# Substitutions in a minibinder against a DUF6998 domain-containing protein

The target is a DUF6998 domain-containing protein from Enterobacteriaceae.

Target sequence: MSAREAYRQYREAVTACKGIFARGGNVTGDYGEHLVKQLYGGELLPNSHKSADVRLGDGTLLQVKTRVNKTQLGGIRSWDFDYLIGIQLNDDAEVMLAVRVPGDDANLLI

Starting binder sequence: SSSELEGLMAKDKNGNPFNVFVLDVEAISKMSIEERMKLMELIIEEFKEKYGEESVTEEMLEYLKKIFFDKELEQ

Predicted complex (target, then binder):
């Protein structure tokens, strides 16, 4: 398969994701946020939101960090959220491990 | 049934404990050291069974140790 064909297939997959869960950001991150919303409910916040990805019905703010085949979470630009949800996916898009940690303790996992 | 939620969704809003792949640090911090060790060992065994022994990398072990024990070591 040529590089052009591989890139074209990737673009088709991204388009399919936008019809289901993707919102124009990082597809892996959007998937993790989708899973968290399905599990906890609430509203997805705009990608431009400084500190949180999901707001629950009671006002609880969640930051979601999602990795594929890696445990180390990315950097956090703002710590103004109530909980961090860390999600580790495998190549089959299965959740291998998820963790919920209070915002005050989220530094333990970066 | 929603297979895409299977690994994350232990229970819904009528509310039960998370499955072994969704770890609540606050709940773990209230467990005894012995309970934490037993749970971490169980998780490691489940990883080996589901994903093979190579899935239990040094990075994964370090991450689990942070989840289960680093809050105790912070004081």
């Amino acid at each position: 398969m040529s590089a052009r064909e591989a890139y074209r297939q990737y673009r088709e997959a991204v388009t399919a994701c936008k019809g289901i869960f993707a919102r124009g950001g990082n597809v892996t991150g959007d998937y993790g946020e989708h899973l968290v919303k399905q599990l906890y409910g609430g509203e997805l916040l705009p990608n431009s939101h400084k500190s949180a990805d999901v707001r629950l019905g009671d006002g609880t703010l969640l930051q979601v960090k999602t990795r594929v085949n890696k445990t180390q979470l990315g950097g956090i630009r703002s710590w103004d959220f109530d909980y961090l949800i860390g999600i580790q996916l495998n190549d089959d898009a299965e959740v291998m491990l998820a963790v919920r940690v209070p915002g005050d303790d989220a530094n333990l996992l970066i | 049934s929603s297979s895409e939620l299977e690994g994350l969704m232990a229970k819904d809003k009528n509310g039960n404990p998370f499955n072994v792949f969704v770890l609540d640090v606050e709940a773990i911090s209230k467990m005894s050291i012995e309970e934490r060790m037993k749970l971490m060992e169980l998780i490691i065994e489940e990883f080996k069974e589901k994903y093979g022994e190579e899935s239990v990398t040094e990075e994964m072990l370090e991450y689990l140790k942070k989840i289960f024990f680093d809050k105790e070591l912070e004081q």

All structures and outcomes here are computed predictions, and none has been measured.

## Variant 1

The starting binder, the first incumbent, receives valine in place of Glu26 and glutamine in place of Tyr63. Glu26, in helix 2, rests on target Pro102, while Tyr63, in helix 4, lies against target Thr71, Gln88, Leu97 and Leu109. Applied to the incumbent, the pair is predicted to disfavor binding strongly. No reliable complex emerges. Losing the broad aromatic surface is a plausible cause, although neither substitution is isolated.

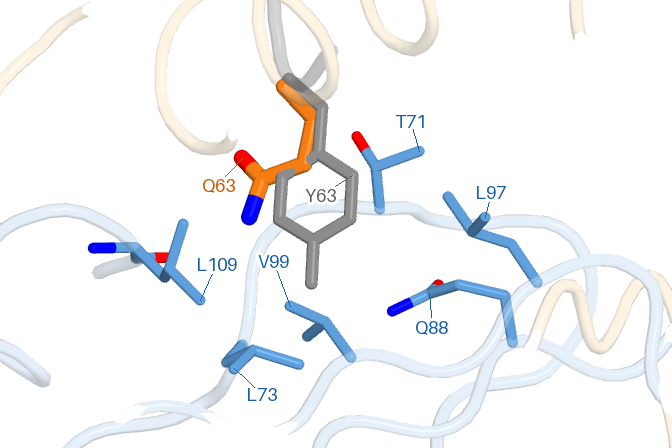
Glutamine in place of Tyr63, overlaid on the incumbent's pose near target Thr71, Gln88, Leu97 and Leu109, with the old side chain gray, the new orange and target residues blue. Here and below, any dashes link polar atoms that lie close in one sampled model; some don't hold up in repeat predictions, and the text doesn't count them.

## Variant 2

This variant has phenylalanine in place of Glu4, isoleucine in place of Val25 and isoleucine in place of Met60. Glu4 has no stable partner, Val25 touches target Val101 and shares a backbone hydrogen bond with Arg100, and Met60 grazes target Thr71 and Leu97. Carrying these substitutions, the binder is expected to attach less firmly. Its placement is too uncertain to show why.

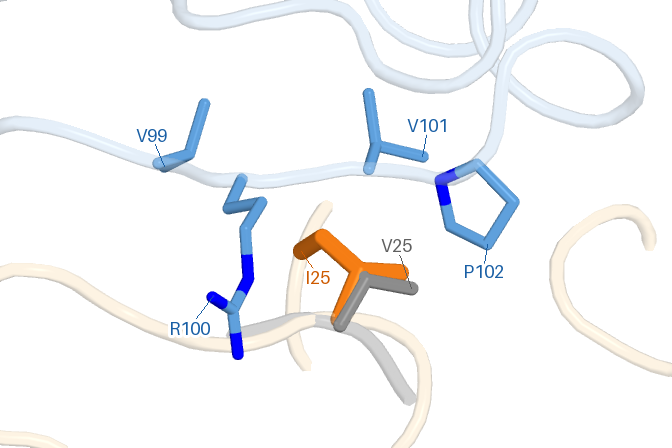
Isoleucine in place of Val25, beside target Arg100 and Val101.

## Variant 3

The loop before the binder's strand takes isoleucine in place of Val20 and leucine in place of Phe21. Val20 brushes target Leu97, and Phe21 forms a backbone hydrogen bond with target Ala98. The prediction: a better binder, which becomes the incumbent. Ile20 settles on target Val95, Leu21 only skims Ala98, and binder Glu26 gains a hydrogen bond to target Tyr83. Added hydrophobic burial may contribute, but either substitution could be responsible.

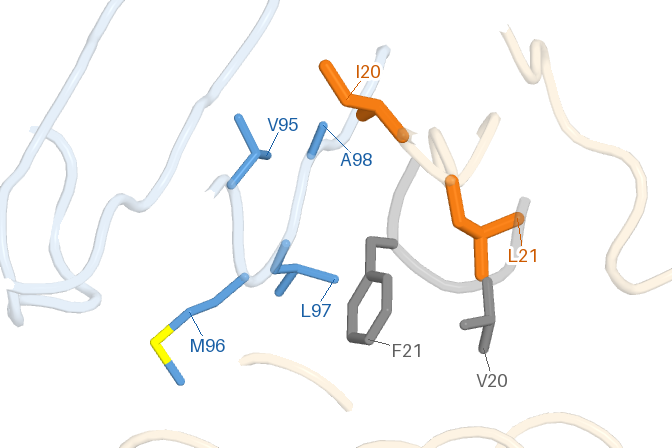
Isoleucine in place of Val20 and leucine in place of Phe21, along target Val95 to Ala98.

## Variant 4

The binder's strand takes proline in place of Asp24, which forms a salt bridge with target Arg100. Applied to the incumbent, this strongly disfavors predicted binding. The complex cannot be modelled with confidence. Proline removes the charge and probably distorts the strand, whose flanking residues bond to the target's backbone.

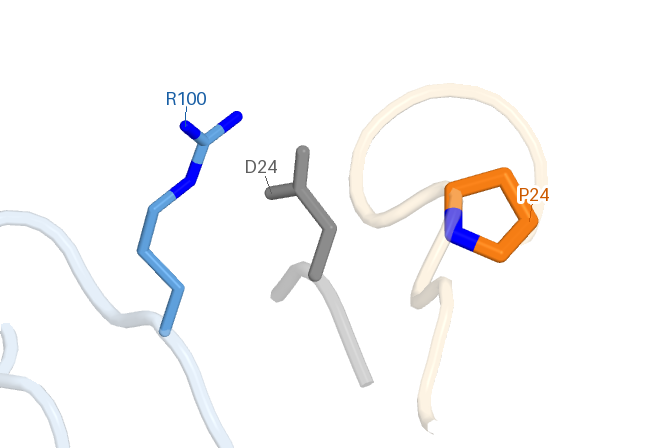
Proline in place of Asp24, overlaid on the incumbent's pose beside target Arg100.

## Variant 5

The substitutions are glutamine in place of Val25, methionine in place of Leu64 and phenylalanine in place of Lys66. Val25 engages target Arg100 and Val101. In helix 4, Leu64 grazes target Leu97, and Lys66 skims target Gln72 and Leu108 to Ile110. Carrying all three, the binder is expected to attach less firmly. Gln25 adds target Pro102 and Phe66 covers target Leu108 and Leu109, but Met64 has no lasting contact and Tyr63 loses target Gln88. Helix 4 may sit less well.

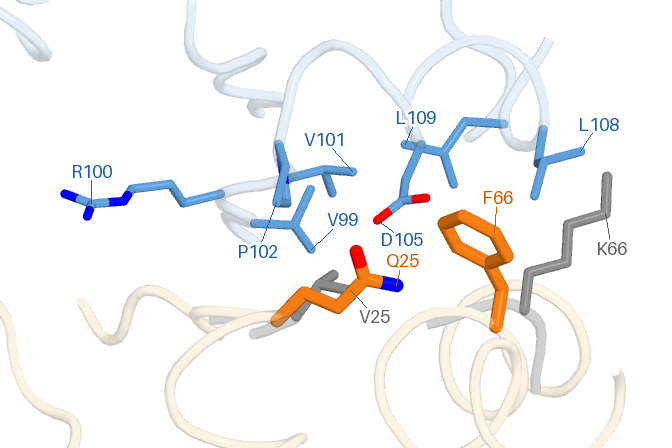
Glutamine in place of Val25 and phenylalanine in place of Lys66, near target Val101, Pro102, Leu108 and Leu109.

## Variant 6

Glutamine in place of Val25 returns, with arginine in place of Glu59 and lysine in place of Glu74. Val25 adjoins target Arg100 and Val101, Glu59 lightly touches target Thr71, and Glu74 lies near the like-charged target Asp105. The prediction: a much worse binder. Lysine should relieve that repulsion, but without a dependable pose the contacts cannot explain the result.

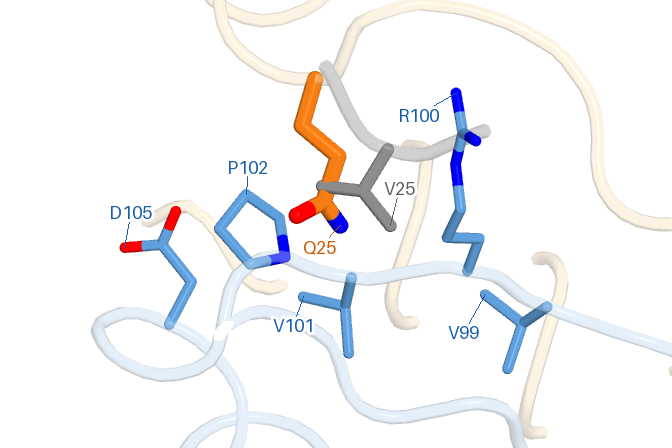
Glutamine in place of Val25, overlaid on the incumbent's pose near target Arg100 and Val101.

## Variant 7

Isoleucine in place of Val25, which meets target Arg100 and Val101, accompanies tyrosine in place of Lys66, which skims the target's C-terminus. Applied to the incumbent, the pair is predicted to disfavor binding strongly. Ile25 spreads across target Val99 to Val101, and Tyr66 lies on target Leu108 and Leu109, bonding to the former's backbone. However, Glu26 loses target Tyr83 and Tyr63 loses target Leu109, suggesting that the added bulk displaces more useful contacts.

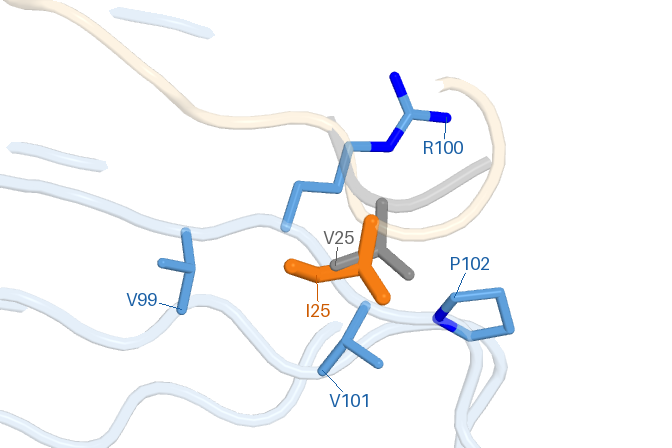
Isoleucine in place of Val25, against target Val99 to Pro102.

## Variant 8

Helix 3 takes phenylalanine in place of Tyr51, which rests on target Met96. Carrying this substitution, the binder is expected to attach about as firmly, and the incumbent stays. Phe51 keeps that contact and also reaches target Glu94, so the hydroxyl appears dispensable.

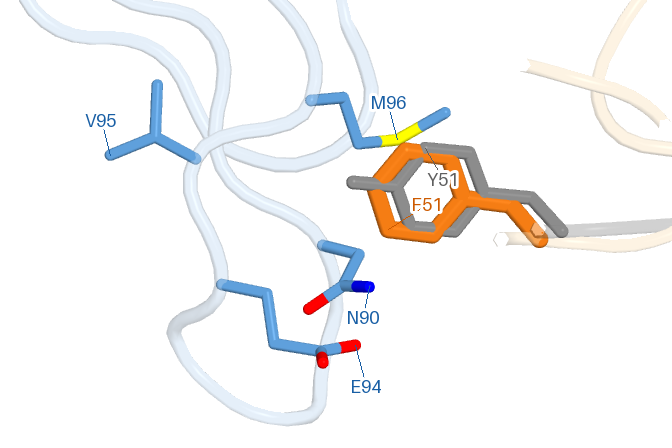
Phenylalanine in place of Tyr51, beside target Glu94 and Met96.

## Variant 9

Helix 4 takes phenylalanine in place of Ile67, which sits on target Val99. The prediction: a much worse binder. The ring reaches target Val99, Val101 and Leu109, and Val25 gains target Pro102, yet Glu26 loses target Tyr83 and Tyr63 loses target Gln88. The ring is probably too large to fit without shifting its neighbors.

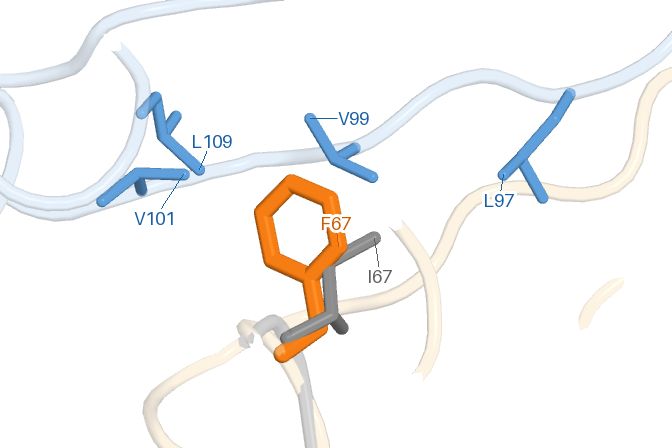
Phenylalanine in place of Ile67, among target Val99, Val101 and Leu109.

## Variant 10

The same position over target Val99 now has alanine in place of Ile67. Applied to the incumbent, this strongly disfavors predicted binding. No trustworthy pose results. A methyl group probably leaves a hydrophobic gap, and together with the phenylalanine variant this suggests a site suited to intermediate size.

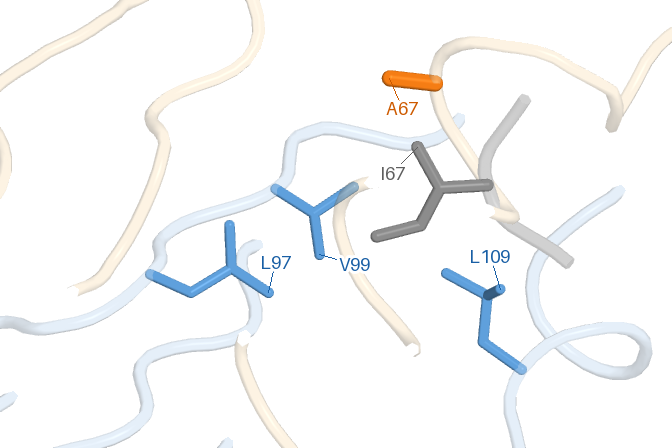
Alanine in place of Ile67, overlaid on the incumbent's pose near target Leu97, Val99 and Leu109.

## Variant 11

This variant has histidine in place of Phe18, methionine in place of Leu21 and isoleucine in place of Glu26. Phe18 lies on target Gln38 and Leu39, Leu21 skims target Ala98, and Glu26 engages target Tyr83 and Pro102. Carrying these substitutions, the binder is expected to attach far less firmly. Its position is unresolved. Isoleucine cannot reproduce glutamate's side-chain hydrogen bonding, though the other changes may matter as much.

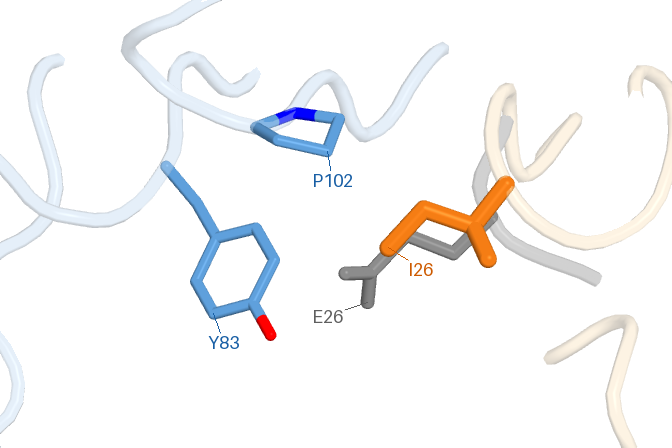
Isoleucine in place of Glu26, near target Tyr83 and Pro102.

## Variant 12

Helix 3 takes tyrosine in place of Glu46 and phenylalanine in place of Tyr51, and the tail takes glutamine in place of Glu74. Glu46 has no stable partner, Tyr51 touches target Met96, and Glu74 lies near target Asp105. The prediction: a much better binder, and the new incumbent.

Tyr46 grazes target Met96, Phe51 meets target Glu94 and Met96, and Gln74 makes no lasting contact. Binder Glu72 and Leu73 settle on target Leu108, while Val22 leaves target Ala98 and Lys71 loses its salt bridge to Asp105. Since Phe51 alone is neutral, the gain probably needs at least one of the other substitutions. Relief of charge repulsion may let the tail approach.

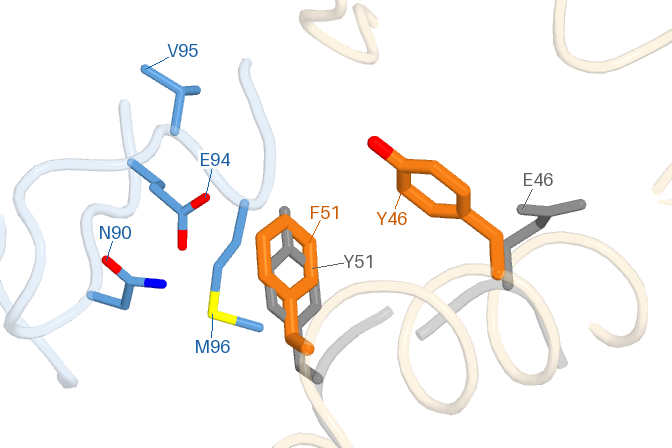
Phenylalanine in place of Tyr51 and tyrosine in place of Glu46, near target Glu94 and Met96.

## Variant 13

The substitutions are leucine in place of Ile20, threonine in place of Glu59 and serine in place of Tyr63. Ile20 touches target Leu39 and Val95, Glu59 hydrogen-bonds to target Thr71, and Tyr63 spans target Thr71, Gln88, Leu97 and Val99. Applied to the incumbent, the set is predicted to disfavor binding strongly. Leu20 keeps only Val95, Thr59 touches Thr71 without bonding, and Ser63 scarcely reaches it. These losses probably outweigh new packing by binder Ala10 and Val22.

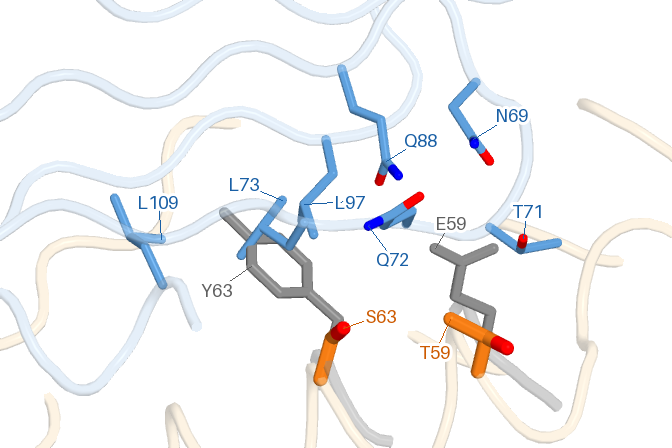
Serine in place of Tyr63 and threonine in place of Glu59, near target Thr71, Gln88 and Leu97.

## Variant 14

Isoleucine in place of Tyr63, which spans that same patch, comes with tyrosine in place of Glu72, which rests on target Leu108. Carrying both, the binder is expected to attach less firmly. Ile63 only brushes target Gln88 and Leu97, Tyr72 finds no steady partner, and binder Leu73 leaves Leu108. Isoleucine apparently lacks the ring's reach, though the tail may also contribute.

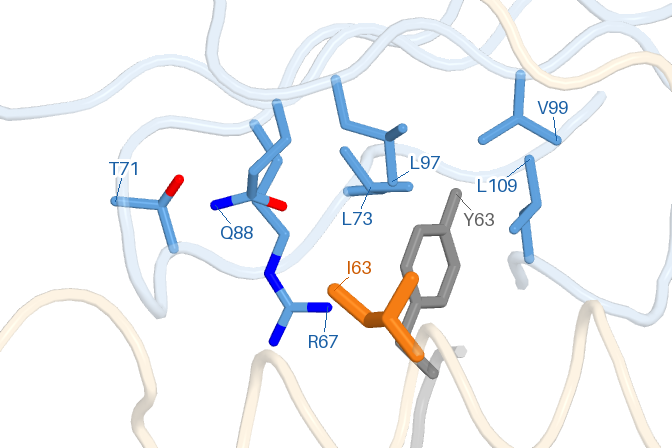
Isoleucine in place of Tyr63, near target Thr71, Gln88, Leu97 and Val99.

## Variant 15

Helix 3 takes leucine in place of Phe47, which lies against target Met96. The prediction: essentially no change in binding, so the incumbent stays. Leu47 preserves the contact, although binder Tyr63 loses target Val99. An aliphatic side chain seems sufficient here.

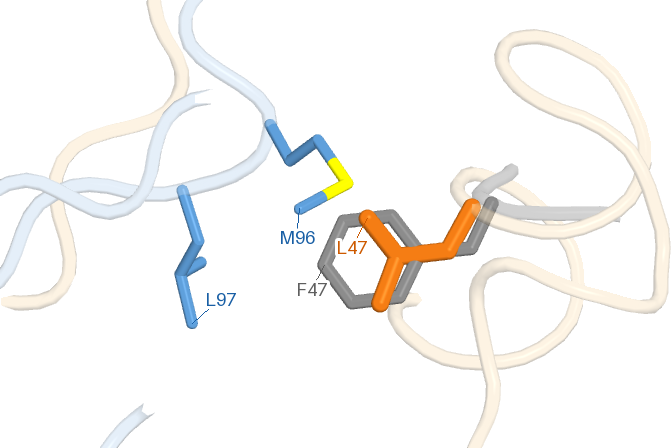
Leucine in place of Phe47, beside target Met96 and Leu97.

## Variant 16

The tail takes phenylalanine in place of Glu72, a neighbor of target Leu108. Applied to the incumbent, this is predicted to be roughly binding-neutral and is not retained. Phe72 makes no stable contact, and binder Leu73 leaves Leu108. These tail contacts thus seem expendable, which points to the loss of Tyr63 as the likelier cost in variant 14.

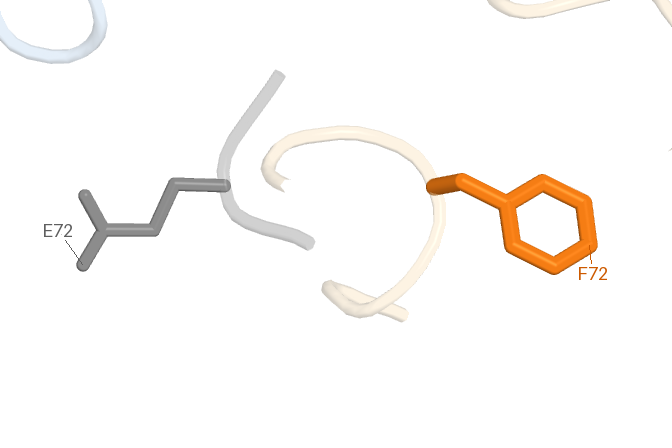
Phenylalanine in place of Glu72, with the incumbent overlaid on the new pose and no target residue close enough to draw.

## Variant 17

This variant has methionine in place of Leu21, serine in place of Tyr46 and valine in place of Leu64. Leu21 now touches target Leu97 and shares a backbone hydrogen bond with Ala98, while Tyr46 and Leu64 graze target Met96 and Leu97, respectively. Carrying these substitutions, the binder is expected to attach less firmly. Met21 loses the hydrogen bond, Ser46 disengages, Val64 still grazes Leu97, and Asp24 loses its salt bridge to target Arg100. Strand pairing may loosen, despite new packing by binder Val22 and Glu26.

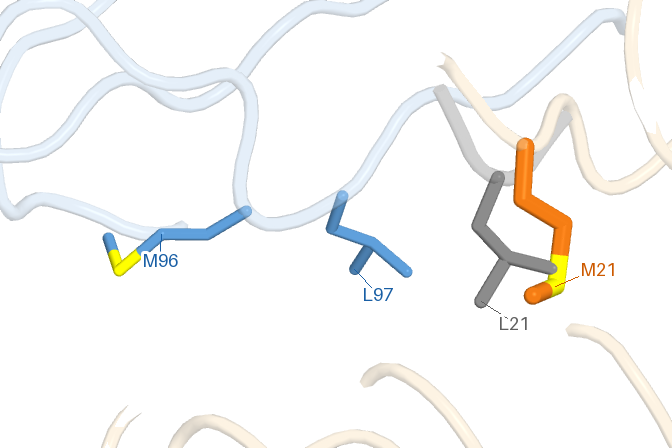
Methionine in place of Leu21, near target Met96 and Leu97.

## Variant 18

A binder loop takes leucine in place of Phe18, which lies on Gln38 and Leu39 of a target helix. The prediction: a better binder, which becomes the incumbent. Leu18 retains only Gln38. The smaller side chain may fit more easily, but its contacts do not explain the gain.

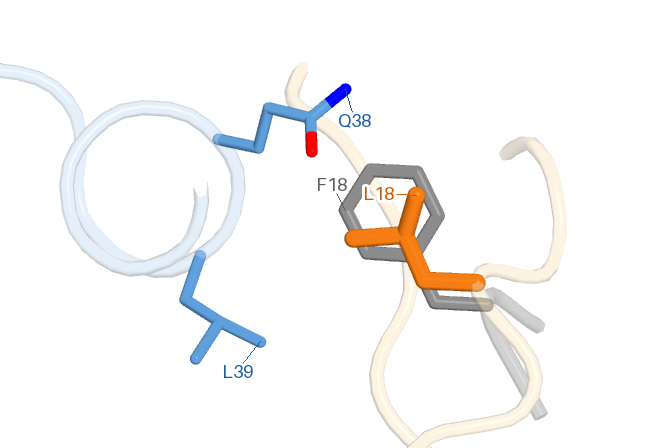
Leucine in place of Phe18, beside target Gln38 and Leu39.

## What the target wants from a binder

Variant 18 is the best overall, with predicted binding far better than the start. It carries forward Leu18, Ile20, Leu21, Tyr46, Phe51 and Gln74.

Final binder sequence: SSSELEGLMAKDKNGNPLNILVLDVEAISKMSIEERMKLMELIIEYFKEKFGEESVTEEMLEYLKKIFFDKELQQ

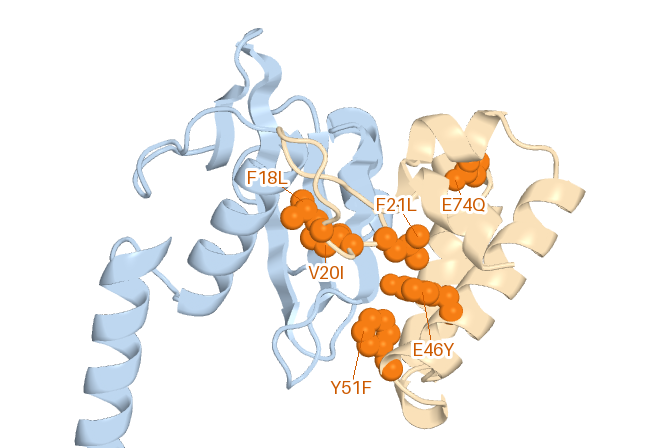
The final complex, with the target pale blue, the binder pale orange and side chains that differ from the start as orange spheres.

The predictions favor a binder that pairs with the target's strand and covers its hydrophobic side chains. Binder Leu21, Leu23 and Val25 make backbone hydrogen bonds to target Ala98 and Arg100. Alongside them, acidic Asp24 and Glu26 engage target Arg100 and Tyr83, while aliphatic Leu18 and Ile20 cover target Gln38, Leu39 and Val95.

In helix 4, the favored arrangement is a broad aromatic side chain at 63 over target Gln88 and Leu97, a medium branched one at 67 on target Val99, and glutamate at 59 bonding to target Thr71. Binder positions 47 and 51 are more tolerant, accepting alternative hydrophobic side chains against target Met96. Tyrosine at 46 and a neutral residue at 74 are supported only in combination with Phe51.

The predictions argue against proline at binder position 24 and against much larger or smaller side chains at 67. They also disfavor replacing Val25 or Tyr63, although that evidence comes from combined substitutions. Extra bulk is best avoided wherever its new contacts come at the expense of those made by binder Glu26 and Tyr63.